The target is an NADPH-dependent FMN reductase-like domain-containing protein from Micrococcales. The site considered here combines a helical surface, neighbouring loops and strands, and a stretch near the C-terminus. The binder is a 78-residue minibinder with three helices.

Target sequence: MTNWTARLAVISGGLSEESSTHRLAQLLCDAVVESAREQGGEVVVQRIDLRALAHDITTASLTRFAPPALADAYEVLGAADAVVAVTPTYKASFTGLFKSFWDATADGVLSGVPVIVGATGGSTRHSLVTDTALRPLFAYMKALVMPTAVYASPDDWAGRGLEARASEAADELTQQLERGLGGADVAVNGSSEARSSKVEEAPRTSSKSFRTLADTRNRARDPFVAVPTMEEMLRG

Starting binder sequence: NIMLYNFKVQVYKLMRLAERYDKSFQERAERLYERYKKWYDRVKAQGGKMSEADKQELFEIYQEFLRLLQEYYELAAQ

The predicted pose of the binder on its target:
Amino acid sequence: MTNWTARLAVISGGLSEESSTHRLAQLLCDAVVESAREQGGEVVVQRIDLRALAHDITTASLTRFAPPALADAYEVLGAADAVVAVTPTYKASFTGLFKSFWDATADGVLSGVPVIVGATGGSTRHSLVTDTALRPLFAYMKALVMPTAVYASPDDWAGRGLEARASEAADELTQQLERGLGGADVAVNGSSEARSSKVEEAPRTSSKSFRTLADTRNRARDPFVAVPTMEEMLRG
Amino acid sequence: NIMLYNFKVQVYKLMRLAERYDKSFQERAERLYERYKKWYDRVKAQGGKMSEADKQELFEIYQEFLRLLQEYYELAAQ
């Protein structure tokens, strides 16, 4: 029995068909699918290969209009309940292509959306790229970036530590999905409304500390900060 | 027009967030999203050109979105 269904957008910035970045994206995707199944959830995966969109991304950067294939990818992203985003490490950061893809997205597209960030690189010396480059980028976009980020160097593929870290990140993400899609359990008002009426809903509890925490999270993650005006939509 | 796409994202988000609340609110948000999606796809097929009727329907959709958004903020603050 499926308790919830979620759309997972998997964005891979790998620049070759045999890219380790694509391999890491697949590893994370598989971990999320498996973690969701263990929690009674189902995940519908939609993959976005930035290499295949590279020219469209450049066109969008120059013209501010997304060609059809890129527009379709952005619609997939806009409908996603969660995101896995993985990039090669170039010059101690994400690639230019990866950044350009995100630069052309709609404002607010990731607001409040759970995201796993990952990166691949040739050396463990750049393993902090997930914290120094990726996390700030997605935090700026107001994404709910998972605490566990995954970096893979060639040596990491030889052991089992990479799978374990991917599973840890996946569990974090699916816990967010379960909270958001399996039912909201936000702080109830102080009266608890005497839900003992004819409604057969379980009694809810609340406290000022829960309400305060929830209020802080809501303000920090307002998903509607960038609603266009009617004038902006008509100006076309 | 990127602003029409941005608005589609906003309406979709409202629909998904509305799933946390009662069925009446959820159904209104779903109907609004489906109405906008049909409008958006039609205008996209027209190359982005809007007739006066298209503009009037967009205005009606936008006003309903603002009403639902206000209700969402009120529900989320409880």

All structures and binding outcomes here are computed predictions, not laboratory measurements. Each variant is built on the running best, initially the starting design, and compared with it.

## Variant 1: L4I and Q78N

The annotation for L4I with Q78N is predicted affinity-neutral. The first change swaps leucine for its isomer in binder helix 1, and the second shortens the amide side chain at the binder's C-terminus. Both preserve chemical character. Neither this variant nor the starting design docks with confidence, so there are no reliable contacts to compare, and the start remains the running best.

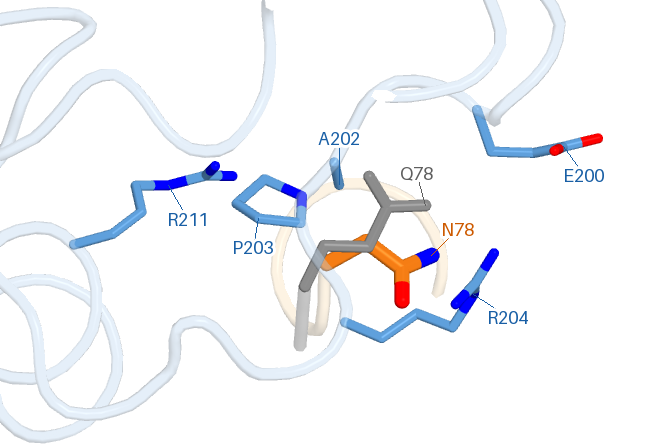
Q78N near target E200, P203, R204 and R211, with the old side chain gray, the new one orange and target residues blue. Only one of the repeated predictions is pictured each time, with dashes for its possible hydrogen bonds; the description keeps to bonds found in a majority of the models.

## Variant 2: F7Y, L58V and Y73I

When it comes to F7Y, L58V and Y73I, predicted binding gets worse. The binder gains a hydroxyl on a ring in helix 1, while helix 3 has a leucine shortened and an aromatic ring removed. Lost hydrophobic packing is a possible cause, but the docking is too uncertain to show it. The changes are dropped.

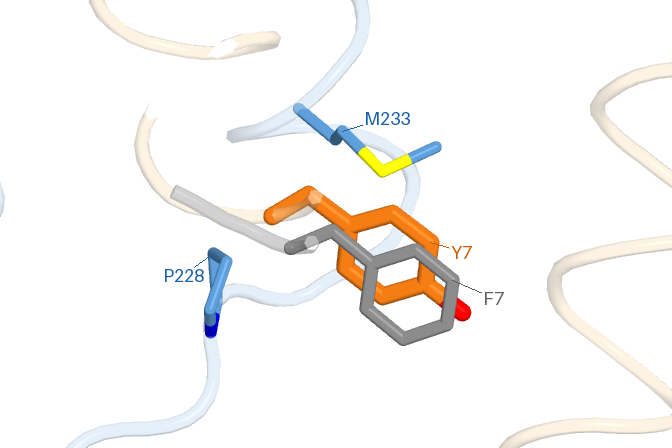
F7Y with target P228 and M233.

## Variant 3: M3Y, N6H and L69N

Next to the running best, the M3Y, N6H and L69N variant is predicted to bind about equally well. Two rings enter binder helix 1, and a hydrophobic position in helix 3 turns polar. The binder still has no dependable placement, so the tie says little about what these positions prefer. Nothing is kept.

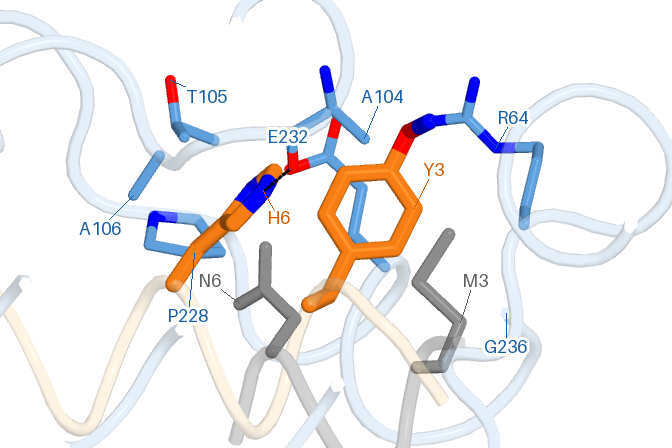
M3Y and N6H with target R64, A106, P228 and E232.

## Variant 4: R20K and Y73K

R20K and Y73K on the binder leave computed binding flat against the running best. Position 20 in helix 1 keeps its positive charge, and position 73 in helix 3 trades a ring for a flexible, charged chain. The interface remains unresolved, and neither change is retained.

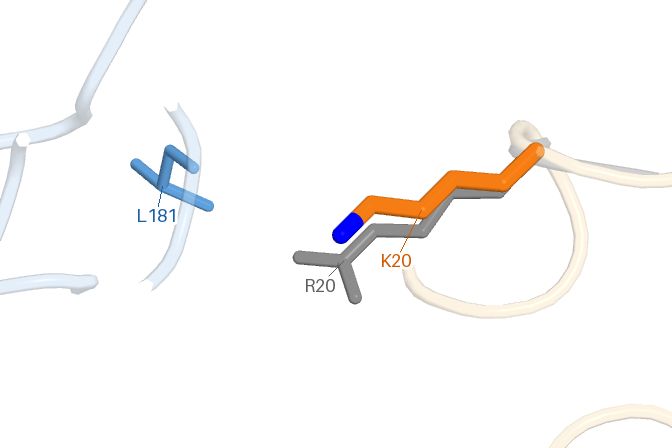
R20K near target L181, with the old binder laid onto the new pose.

## Variant 5: N6L, F7I and L17R

For N6L, F7I and L17R, the predicted verdict is an impaired binder. All lie in binder helix 1, where an amide becomes hydrophobic, a ring becomes a branched chain, and a leucine gives way to a charge. This is another setback involving F7, though no trustworthy contacts separate its effect from the others. The variant is discarded.

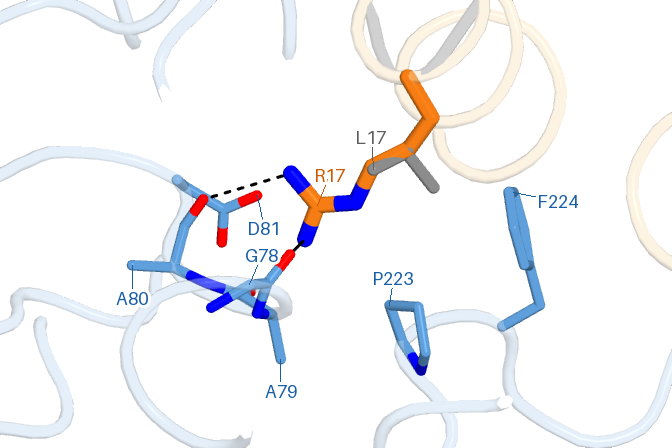
L17R with target A79, D81, P223 and F224, the old binder overlaid on the new pose.

## Variant 6: Y12T and A76G

Y12T with A76G is annotated as affinity-neutral in the prediction. Threonine removes bulk from binder helix 1, and glycine, which generally loosens helices, enters near the end of helix 3. The binder's position on the target stays uncertain, and the running best is unchanged.

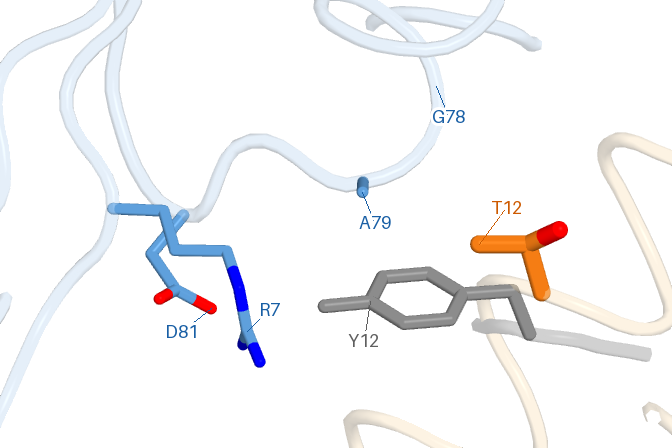
Y12T with target R7, G78, A79 and D81.

## Variant 7: Y5M, F7N and Y73V

With Y5M, F7N and Y73V, modelled binding gets worse. The binder loses aromatic rings from helices 1 and 3, again without a credible docking, and the changes are dropped. Tyrosine, isoleucine and asparagine at binder position 7 have now each accompanied a decline. That suggests phenylalanine is useful there, although it is never replaced alone.

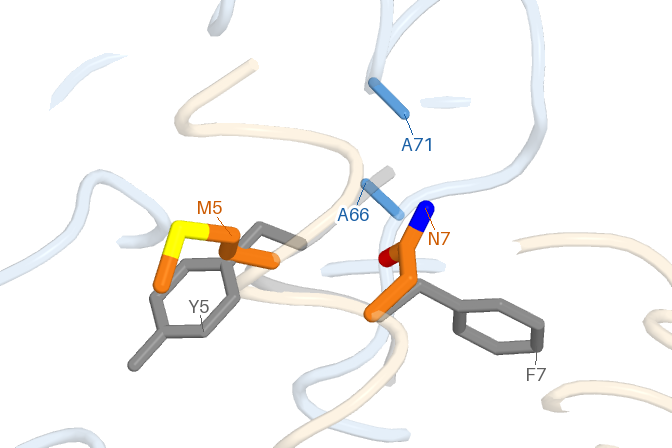
Y5M and F7N near target A66 and A71, with the old binder laid onto the new pose.

## Variant 8: L14M, L17I and A77Q

Compared with the running best, the L14M, L17I and A77Q variant is expected to bind about as well. Both positions in binder helix 1 stay hydrophobic, while the end of helix 3 gains a polar side chain. These mild substitutions bring no clear binding mode and are not carried forward.

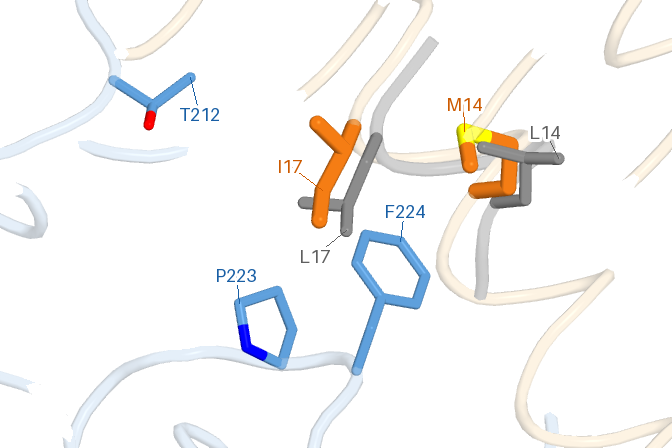
L14M and L17I with target T212, P223 and F224.

## Variant 9: M3I and L14Q

M3I and L14Q on the binder send predicted binding down. Both sit in helix 1. Since methionine at position 14 was part of a neutral variant, polar glutamine may be disturbing a place that needs a hydrophobic group. Without a reliable complex, M3I cannot be ruled out, and both are dropped.

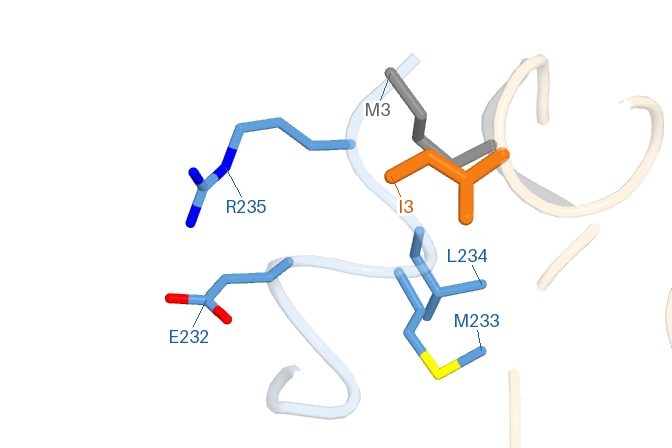
M3I with target E232, M233, L234 and R235, the old binder overlaid on the new pose.

## Variant 10: F59L and L69A

The computed verdict on F59L with L69A is an equivalent binder. Both changes shrink hydrophobic side chains in binder helix 3. With neither design firmly placed, the tie does not show that these positions are dispensable. The running best stays.

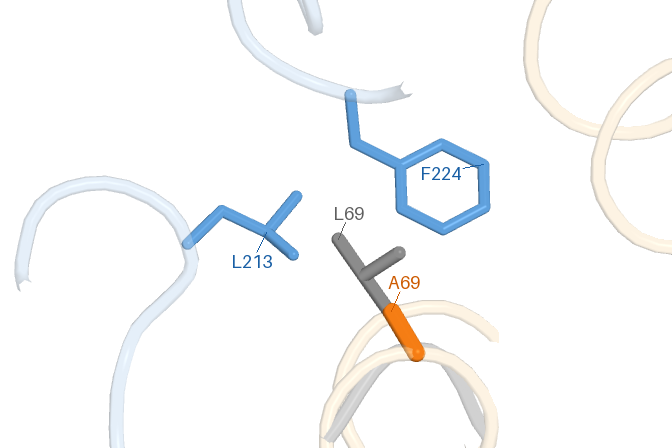
L69A near target L213 and F224, with the old binder laid onto the new pose.

## Variant 11: Y5D and Q10A

The predicted annotation for Y5D with Q10A is affinity-neutral. Binder helix 1 exchanges a ring for a negative charge and an amide side chain for a methyl group. There are still no dependable contacts to interpret, and neither change is kept.

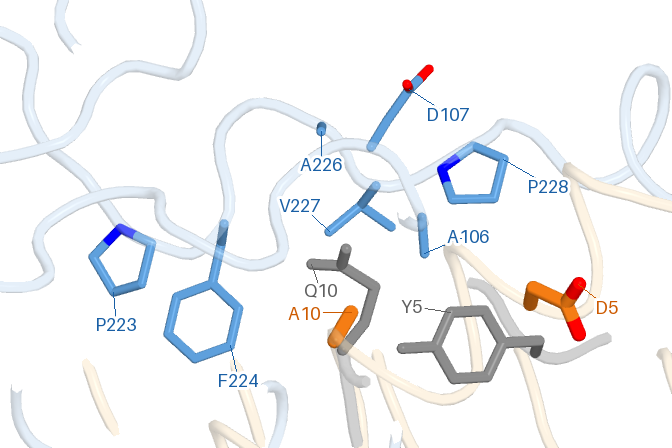
Y5D and Q10A with target A106, D107, P223, V227 and P228.

## Variant 12: I2M, M3G and R16V

Now, when it comes to I2M, M3G and R16V, predicted binding gets better, and the binder takes up a defined position. In helix 1, binder V16 rests against target R7 and A79. Near the binder's N-terminus, M2 grazes target A104 and T105, while G3 makes only faint contact with target P228, E232 and M233.

An arginine at position 16 would put a positive charge beside target R7, so valine plausibly removes repulsion while offering a compact nonpolar surface. Glycine may also leave room for the target's C-terminal stretch. Both readings are inferences, since the earlier contacts are unknown and the changes arrive together. All three enter the new running best.

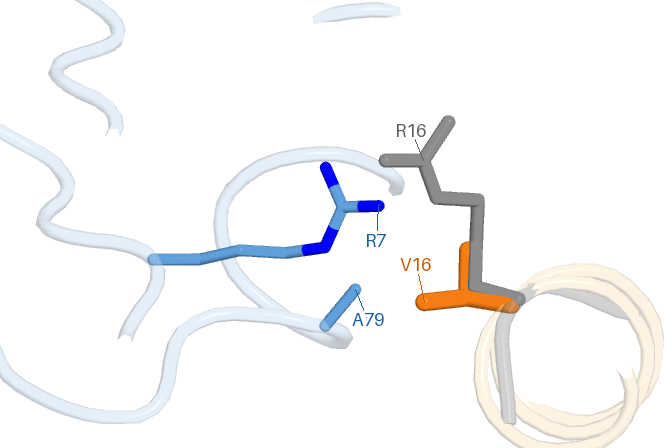
R16V with target R7 and A79, the old binder overlaid on the new pose.

## Variant 13: Y5T and L69V

Next to the running best, the Y5T and L69V variant is predicted to bind far better. In helix 1, binder Y5 lies against target Y74, whereas the smaller T5 lightly brushes the target loop at R64, F65 and A66. In helix 3, valine keeps the contact that leucine makes with target F224.

Elsewhere, binder Q10 gains packing against target A226, and the backbone of binder G48 forms a hydrogen bond to target R64. Binder N1 loses its backbone hydrogen bond with that same arginine. Smaller side chains may let the whole binder settle differently, though the local contacts alone do not explain so large a gain. Neither change is isolated, and both are carried forward.

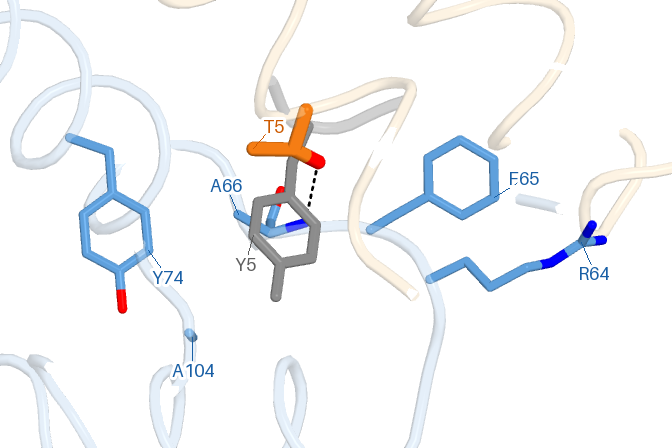
Y5T with target R64, F65, A66, Y74 and A104.

## Variant 14: Q10K and K44A

Q10K and K44A on the binder move computed binding up against the running best. In helix 1, Q10 touches target A226 and V227. Its replacement keeps the V227 contact and hydrogen-bonds to the backbone of target P223, a job suited to lysine's long chain and terminal amine. In binder helix 2, alanine preserves the contact of K44 with target F65 and adds target P68, a nonpolar pair that suits a methyl group.

Binder T5 now sits against target A66 and A71, and binder K8 gains a salt bridge with target D72. Meanwhile, binder K13 loses its packing on target G78 and its hydrogen bonds to the G78 and P223 backbones. The P223 bond thus passes between lysines, so the benefit may come from the wider rearrangement. Both changes join the running best.

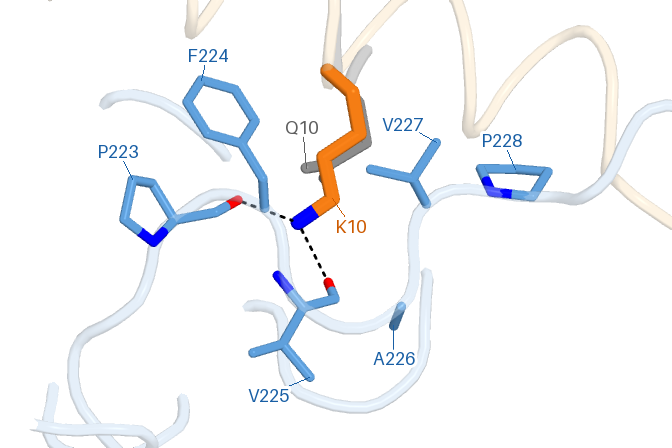
Q10K with the target stretch from P223 to P228.

## Variant 15: D41Y and F65K

For D41Y with F65K, the predicted verdict is a severely impaired binder. In the running best, binder D41 in helix 2 touches target P68, and binder F65 in helix 3 lies against target F224 and V227. After the changes, the binder can no longer be placed reliably.

Lysine would bring a charge to a hydrophobic patch, and tyrosine might crowd the proline. Either or both could account for the loss, and neither is kept.

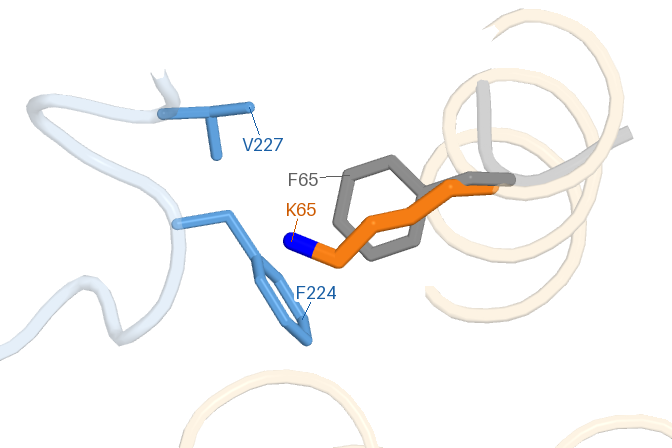
Binder F65K near target F224 and V227, with the variant laid onto the earlier design's pose.

## The overall best and its interface

Variant 14 is the overall best and is predicted to bind far better than the start, with a confidently modelled interface. It carries I2M, M3G, Y5T, Q10K, R16V, K44A and L69V.

Final binder sequence: NMGLTNFKVKVYKLMVLAERYDKSFQERAERLYERYKKWYDRVAAQGGKMSEADKQELFEIYQEFLRLVQEYYELAAQ

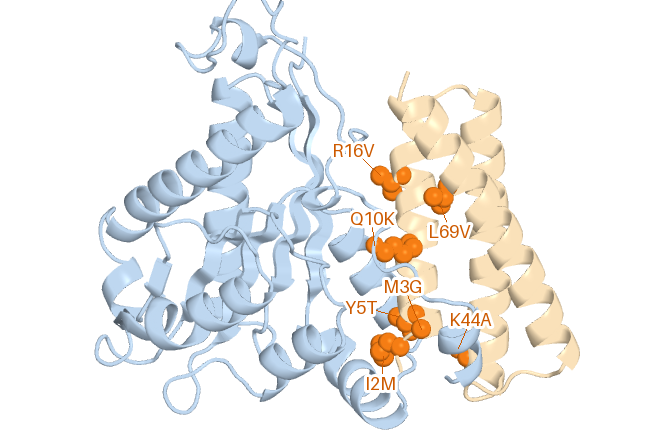
The whole final complex, with the target pale blue, the binder pale orange and side chains that differ from the start as orange spheres.

The predictions favor hydrophobic cover for the target's C-terminal stretch. Binder L14, L17, F65, V69, Y72 and Y73 gather around target F224, while binder L4, F7, L58 and Y62 meet target M233. Polar groups supplement this packing, with binder K10 and Y62 bonding to the backbones of target P223 and P228, and binder Y73 to target D222.

On the target's helical surface, the modelled interface pairs acidic D72 and E75 with a positive charge at binder K8, and E75 also with the hydroxyl of binder Y33. These roles are read from the structure, as neither binder position is varied. Nearby, the favored designs use compact binder side chains: T5 bonding to the backbone of target A66, V16 beside target R7, and A44 against target F65 and P68.

Because every variant combines changes, the cautions are inferences. The predictions argue against replacing binder F7, putting polar or charged groups at binder positions 14, 17 and 65, adding bulk at 41, or restoring the large residues at 5 and 16. They favor an intact hydrophobic face, small side chains where the target comes close, and charges that have a partner within reach.